# Fitting an antibody to a thioredoxin family protein

The surface this antibody Fv covers combines helices, bearing both charged and hydrophobic side chains, with loops rich in glycine and proline. It belongs to a thioredoxin family protein from Alphaproteobacteria. All structures and binding changes here are computed, and none has been confirmed by measurement.

Target sequence: MKDVIVYGPGCKRCETAAEMVKEAARKLGIEVKVTKETDYARIAMAGVASTPGIAIDGKLVHAGGLPDPARLEAWLAEG

Starting antibody: VH: DVQLQESGPGLVKPSQSLSLTCTVTGYYDFGRYEWNWIRQFPGNELEWMGYIYYLGFTFYNPSLKSRISITRDTSKNQFFLQLNPVTTEDTATYYCARDDDEYNVLAYWGQGTLVTVSA VL: DIKMTQSPSLMSASPGEKVTMTCSASSSIFYVYWYQQKPRSSPKPWIYLTSNLTSGVPARFSGSGSGTSYSLTISSMEAEDAATYYCQQDEGLPDTFGAGTKLEIK

The predicted pose of the binder on its target:
């Protein structure tokens, strides 16, 4: 099971990114826990200069707009 | 560069369905952008209605959620708006627009099409 | 909803005057976007992420602000700048626009 954090203030793209993560996980047959972090101070401290940000198992892999779906799948597939 | 154009009936009766098509031209990757519908009421107020994204993910303005549907036909480079049922308060100019995925701005807009809802 | 309040709703400026218009958000946000719209035309992206000019926007335009208070400034008004300007946020659900500031040339 992978822990995924979606950083953002609850915007439309943040919601879409969370759904993209869940769909990618379902497609890969892996379990994920998706947490949404909406606190501005915590978003900034995570190094997210542009939302949504995506962290997988504590490592920030994406920030700024919706991610490339193929890259998202690759990030989730790697250990 | 990408160009968008709205089409559909300009007059719709109350309680019926409003259906619009956005036709997209210019060499582009349909699957990497947010494809939005925005409307502008008489009096010039703008309202974001919703978008469709890669693999058909959609997100709608909560005020419209029971009435709105955005769909696409990737083989024709088109996406669609349905609003059902409509009232006279849905009279507006309807725009389709694509974002700029790098900067999140609504970078490309169609010319707009006026839809009047009247008995 | 995050309400975007633009002020003034209507203003006039002579050529060469400095113009400043404001956009207030009902709660704190990171960024605003600005659009310019002329009669019988669709809105055009003008300023993104608060302060960045879109391609083709004259350097006399600038944007600034943070939190709940944002502005668009024209350092020296030109006739072609007469238009309605809208601010927008895309952080709260739903996206919302201000009601616009109509800028006229004297």
């Amino acid at each position: 099971m992978k822990d995924v954090i979606v950083y953002g203030p609850g915007c439309k793209r943040c919601e879409t990114a969370a759904e993209m993560v869940k769909e990618a996980a379902r497609k890969l047959g892996i379990e994920v826990k998706v947490t949404k972090e909406t606190d501005y101070a915590r978003i900034a401290m995570a190094g997210v200069a542009s939302t949504p940000g995506i962290a997988i198992d504590g490592k920030l892999v994406h920030a700024g707009g919706l991610p490339d779906p193929a890259r998202l799948e690759a990030w989730l597939a790697e250990g | 560069d990408v160009q968008l154009q709205e089409s559909g009936p300009g007059l719709v009766k109350p309680s019926q369905s409003l259906s619009l098509t956005c036709t997209v031209t210019g060499y582009y990757d349909f699957g990497r952008y947010e494809w939005n519908w925005i409307r502008q009421f008489p009096g010039n107020e703008l309202e974001w209605m919703g978008y469709i994204y890669y693999l058909g993910f959609t997100f709608y303005n909560p005020s419209l959620k029971s009435r709105i549907s955005i769909t696409r036909d990737t083989s024709k480079n088109q996406f669609f708006l349905q609003l059902n049922p409509v009232t006279t308060e849905d009279t507006a100019t309807y725009y389709c627009a694509r974002d700029d995925d790098e900067y999140n701005v609504l970078a490309y807009w169609g010319q707009g099409t006026l839809v009047t809802v009247s008995a | 909803d995050i309400k975007m309040t633009q002020s003034p709703s209507l203003m006039s400026a002579s050529p060469g005057e400095k113009v400043t218009m404001t956009c207030s958000a009902s709660s704190s946000i990171f960024y605003v976007y600005w659009y310019q719209q002329k009669p019988r035309s669709s809105p055009k992206p003008w300023i993104y992420l608060t302060s960045n000019l879109t391609s083709g926007v004259p350097a006399r335009f600038s944007g600034s602000g943070s939190g709940t208070s944002y502005s668009l400034t024209i350092s020296s008004m030109e006739a072609e700048d007469a238009a309605t300007y809208y601010c927008q946020q895309d952080e709260g659900l739903p996206d919302t626009f201000g009601a616009g500031t109509k800028l006229e040339i004297k």

H: and L: mark the antibody's heavy and light chains, and residues without a prefix belong to the target. Numbering is sequential along each chain. The template is the best design so far.

## L:p.Leu93Thr + L:p.Asp95Gln

Should this design be considered a downgrade from the starting antibody? Yes, a predicted downgrade, so neither replacement is kept.

In the template's CDR-L3, L:Leu93 and L:Asp95 both lie against Lys12, and the aspartate pairs with its charge. The new design has no reliable pose. Losing a hydrophobic neighbor and a countercharge for Lys12 may be responsible, but the effects cannot be separated.

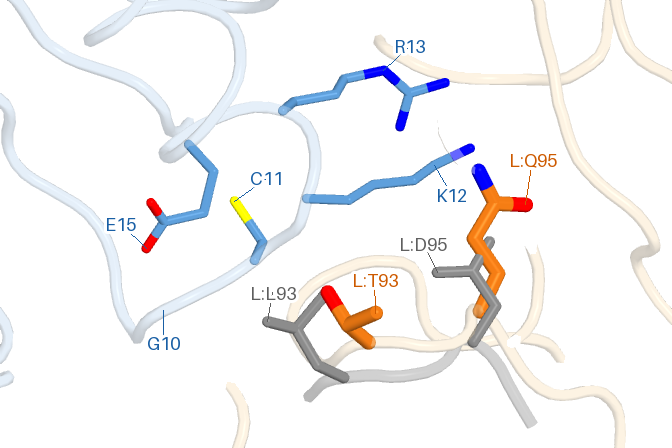
L:p.Leu93Thr + L:p.Asp95Gln near Cys11, Lys12 and Arg13, with old side chains gray, new ones orange and target residues blue. Dashes in these pictures mark polar contacts in a single prediction; the discussion ignores those that don't recur across predictions.

## H:p.Phe57Tyr + H:p.Glu102Pro

What does this pair do to affinity? It raises predicted affinity, and the design becomes the template.

In CDR-H2, H:Tyr57 keeps the phenylalanine's contacts with Glu19 and Met20 and trades Glu23 for Thr16. A hydroxyl-bearing ring may suit this partly polar helix. In CDR-H3, H:Glu102 has no stable contact, whereas proline grazes Ser50 and Gly64 and may stiffen the loop. Either replacement could supply the gain.

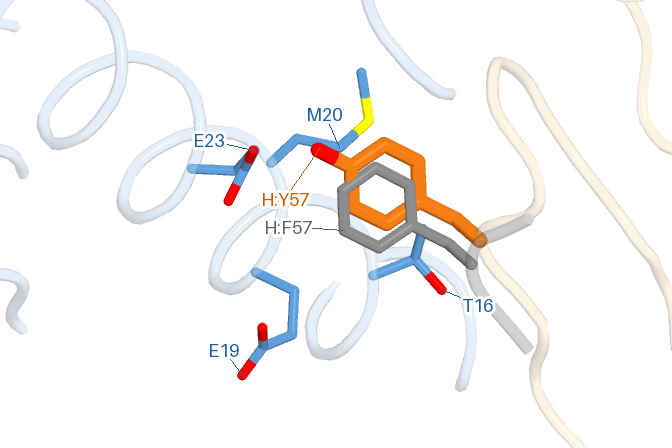
H:p.Phe57Tyr with Thr16, Glu19, Met20 and Glu23.

## L:p.Ser28Arg + L:p.Leu93Ile

Does this design lose affinity? No, it is predicted to gain affinity, and both replacements carry forward.

L:Ser28 has no lasting contact in the template, while the longer arginine rests against Tyr40. L:Ile93 retains the leucine's contacts with Cys11 and Lys12 and adds Gly10. Extra packing at either site could explain the improvement.

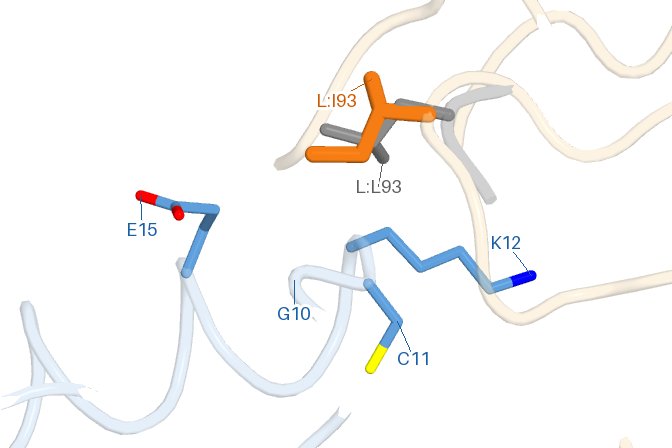
L:p.Leu93Ile with Gly10, Cys11, Lys12 and Glu15.

## H:p.Phe59Gln

Is this replacement a downgrade from the template? No, it is computed to be essentially a lateral move, and the template stays.

Glutamine lies against Lys12 and Glu15 as the ring does, and its amide adds hydrogen bonds to Thr16 and Glu19. Meanwhile L:Ile93 loses Gly10. The new bonds may only repay the cost of stripping water from polar groups.

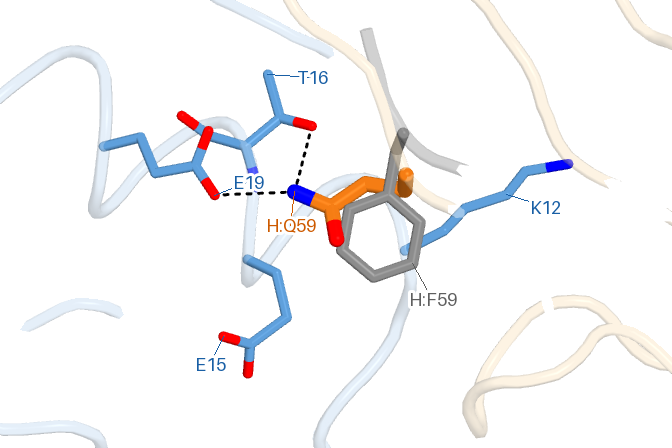
H:p.Phe59Gln with Lys12, Glu15, Thr16 and Glu19.

## L:p.Phe30Leu

What does leucine here do to affinity? It leaves predicted affinity about the same and is not adopted.

Both side chains meet Tyr40 from CDR-L1, suggesting that hydrophobic contact suffices without a ring. Elsewhere, the backbone of H:Pro102 gains a hydrogen bond to Ser50, and L:Ile93 loses Gly10.

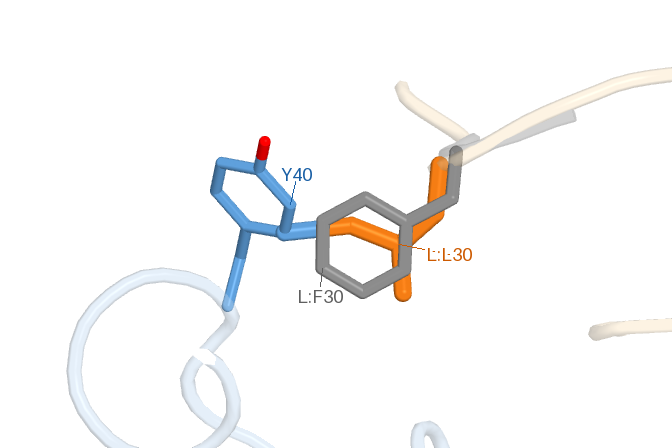
L:p.Phe30Leu beside Tyr40.

## H:p.Tyr51Ser + H:p.Thr58Ser

Does this pair cost affinity? Yes, predicted affinity is lost, and the template stands.

H:Tyr51 contacts Lys12 and Leu66 and hydrogen-bonds to Thr16 and the Lys12 backbone. Serine keeps only the packing against Lys12, probably because its hydroxyl cannot reach as far. Nearby contacts rearrange, with H:Glu34 losing Leu66. Neither H:Thr58 nor its replacement steadily engages the target, making the missing tyrosine the likelier, though unproven, cause.

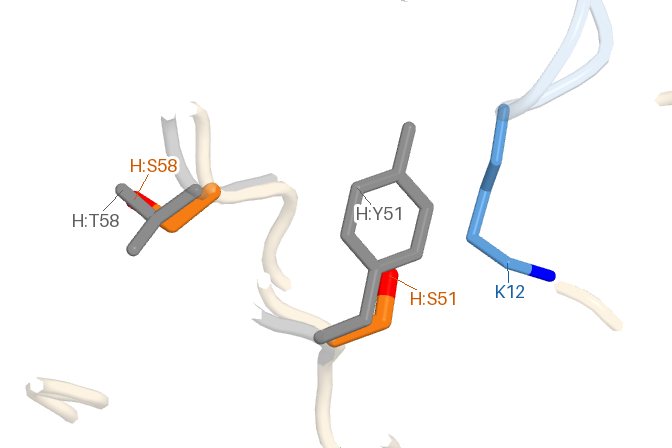
H:p.Tyr51Ser + H:p.Thr58Ser near Lys12, with the old binder overlaid on the new pose.

## H:p.Tyr54Asn + L:p.Asp90Asn

Should this design count as a downgrade? No, it is a predicted upgrade and becomes the template.

H:Asn54 meets Pro69 as the tyrosine does. L:Asn90 gives up the aspartate's salt bridge to Arg13 and only brushes Cys11, Lys12 and Arg13. These local changes do not explain the gain. It may be indirect, since H:Pro102 now sits against Gly64 and hydrogen-bonds through its backbone to Ser50.

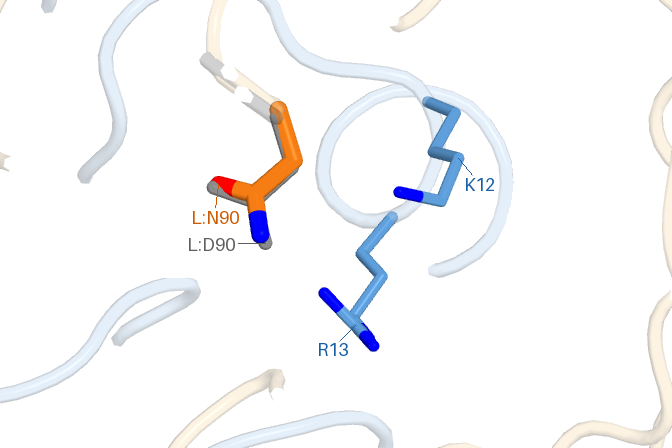
L:p.Asp90Asn with Lys12 and Arg13.

## H:p.Asp101Gly

What does glycine here do to affinity? It raises modelled affinity and joins the template.

H:Asp101 lies against Gly65, whereas glycine only skims Arg13, Gly64 and Gly65. Added packing is therefore an unlikely reason. The benefit may come from removing a carboxylate beside an uncharged loop, or from letting CDR-H3 bend more freely.

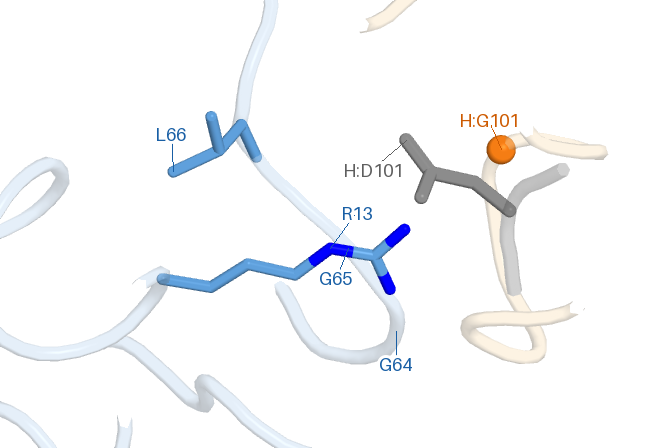
H:p.Asp101Gly with Arg13, Gly64, Gly65 and Leu66.

## H:p.Tyr57His + H:p.Phe59Met

Does this design lose affinity? Yes, the predicted loss is large, and both replacements are dropped.

In the template, H:Tyr57 covers Thr16, Glu19 and Met20, and H:Phe59 covers Lys12 and Glu15. A smaller, more polar ring and a flexible chain may cover this helix poorly, but no dependable pose emerges to check that idea.

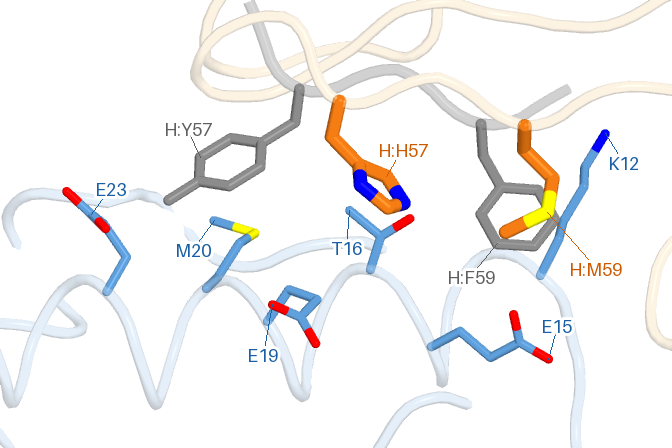
H:p.Tyr57His + H:p.Phe59Met with Lys12, Glu15, Thr16, Glu19 and Met20.

## H:p.Tyr51Ser + L:p.Glu91Tyr

Is this pair a downgrade? Yes, a severe one by prediction, so the template remains.

H:Ser51 again lacks the tyrosine's hydrogen bonds and now scarcely reaches Lys12. L:Glu91 contacts Pro9 and bonds backbone to backbone with Cys11, whereas the bulkier tyrosine meets Gly10 and Glu15. The antibody shifts, and H:Tyr53 leaves Met20 for Arg13. Disturbing both sites together may be what unseats it.

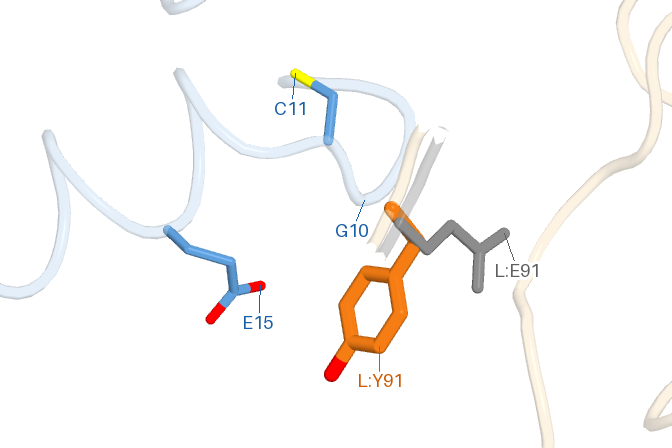
L:p.Glu91Tyr with Gly10, Cys11 and Glu15, with the old binder overlaid on the new pose.

## H:p.Phe59Leu + H:p.Gly101Tyr

What do these replacements do to affinity? They lower predicted affinity sharply and are not kept.

H:Leu59 preserves the contacts with Lys12 and Glu15. H:Tyr101 presses against Gly64 and Gly65, which glycine only skims, and H:Pro102 loses its hold on Ser50 and Gly64, although the light chain gains contacts. Crowding in CDR-H3 would fit glycine's earlier advantage over aspartate, but the leucine may contribute too.

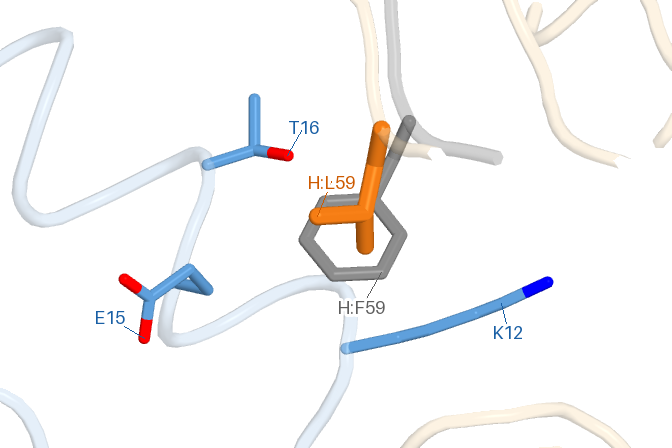
H:p.Phe59Leu with Lys12, Glu15 and Thr16.

## H:p.Asp99Val

Does valine here cost affinity? Yes, a great deal of predicted affinity is lost, so aspartate stays.

H:Asp99 forms a salt bridge with Arg13 that nonpolar valine cannot make, and the design finds no convincing pose. This lone replacement shows that the position matters, probably through that charge pair.

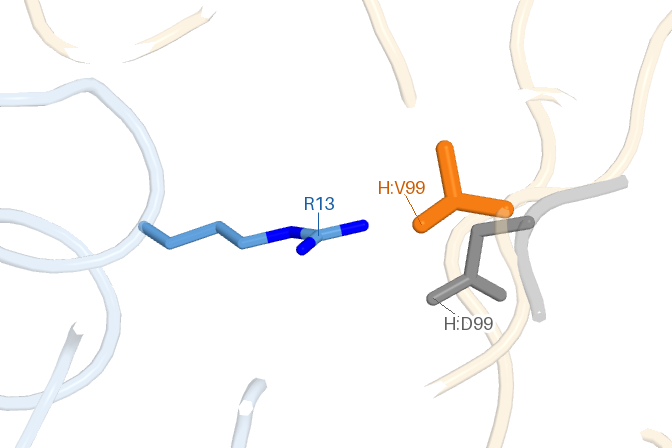
H:p.Asp99Val beside Arg13, with the variant overlaid on the template's pose.

## H:p.Tyr57Leu

Should this replacement be considered a downgrade? Yes, a large predicted downgrade, and tyrosine is retained.

Leucine keeps hydrophobic Met20 but gives up Thr16 and Glu19. Elsewhere, H:Leu55 loses Pro69 and H:Pro102 loses its packing with Gly64. A broad ring seems necessary to span the helix and steady the surrounding interface.

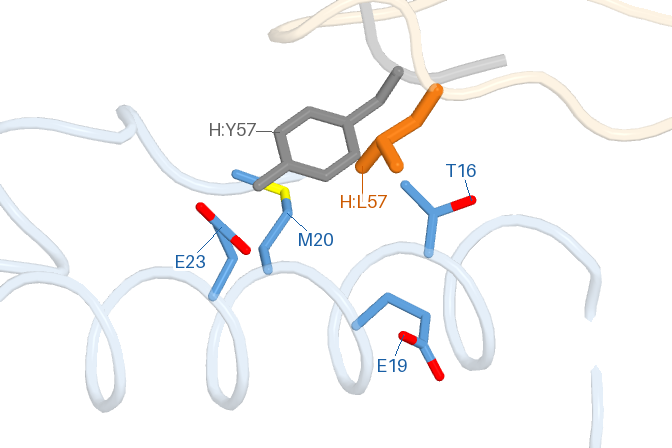
H:p.Tyr57Leu with Thr16, Glu19, Met20 and Glu23.

## L:p.Phe30Arg + L:p.Asn90Tyr

What does this pair do to affinity? It greatly lowers computed affinity, and the template is unchanged.

In the template, L:Phe30 lies against Tyr40 and Ile43, while L:Asn90 lightly touches Cys11 and Lys12. The new design cannot be placed reliably. A charge on the hydrophobic patch, a bulky ring in CDR-L3, or both could be responsible.

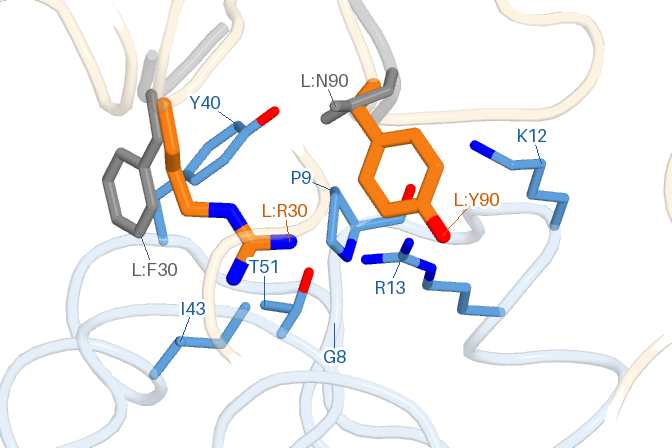
L:p.Phe30Arg + L:p.Asn90Tyr with Lys12, Arg13, Tyr40 and Ile43, with the variant overlaid on the template's pose.

## L:p.Ile29Leu

Does this design lose affinity? No, predicted affinity is essentially preserved, and the template stays.

Neither side chain makes a stable contact with the target, so exchanging these similar hydrophobic residues probably alters little at the interface.

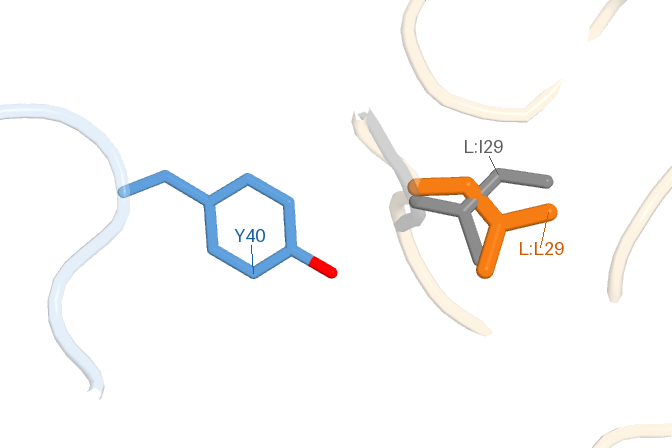
L:p.Ile29Leu near Tyr40.

## What this target wants from a binder

The best design, predicted to bind far better than the start, carries H:p.Tyr54Asn + H:p.Phe57Tyr + H:p.Asp101Gly + H:p.Glu102Pro + L:p.Ser28Arg + L:p.Asp90Asn + L:p.Leu93Ile.

Its sequence: VH: DVQLQESGPGLVKPSQSLSLTCTVTGYYDFGRYEWNWIRQFPGNELEWMGYIYNLGYTFYNPSLKSRISITRDTSKNQFFLQLNPVTTEDTATYYCARDDGPYNVLAYWGQGTLVTVSA VL: DIKMTQSPSLMSASPGEKVTMTCSASSRIFYVYWYQQKPRSSPKPWIYLTSNLTSGVPARFSGSGSGTSYSLTISSMEAEDAATYYCQQNEGIPDTFGAGTKLEIK

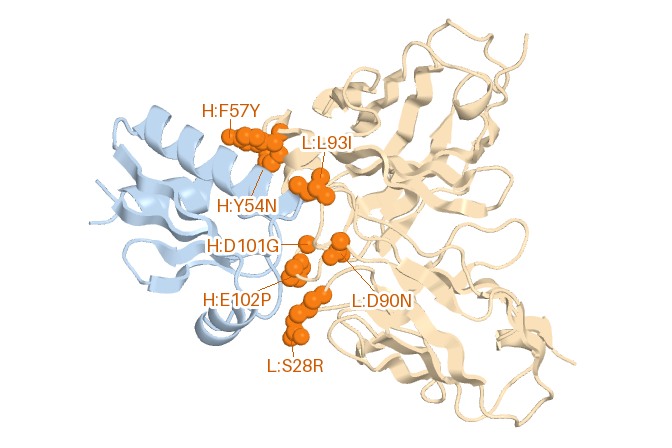
The final complex, with the target pale blue, the binder pale orange and side chains that differ from the start as orange spheres.

The predictions favor well-placed acids around the target's basic pair: H:Asp99 and H:Glu34 for Arg13, and L:Asp95 for Lys12, with hydrophobic L:Ile93 alongside. Not every salt bridge is needed, as neutral L:Asn90 shows. Along the same helix they favor large rings at H:Tyr51 and H:Tyr57, while H:Phe59 can give way to glutamine. Tyr40 suits a hydrophobic partner, either L:Phe30 or leucine.

Against Ser50, Gly64 and Gly65, the predictions favor compact, uncharged H:Gly101 and H:Pro102. They argue against removing the acid at H:Asp99 or shrinking H:Tyr57. Less certainly, because the evidence comes from paired replacements, they also disfavor shortening H:Tyr51, putting a charge at L:Phe30, or introducing bulky rings at H:Gly101, L:Asn90 or L:Glu91.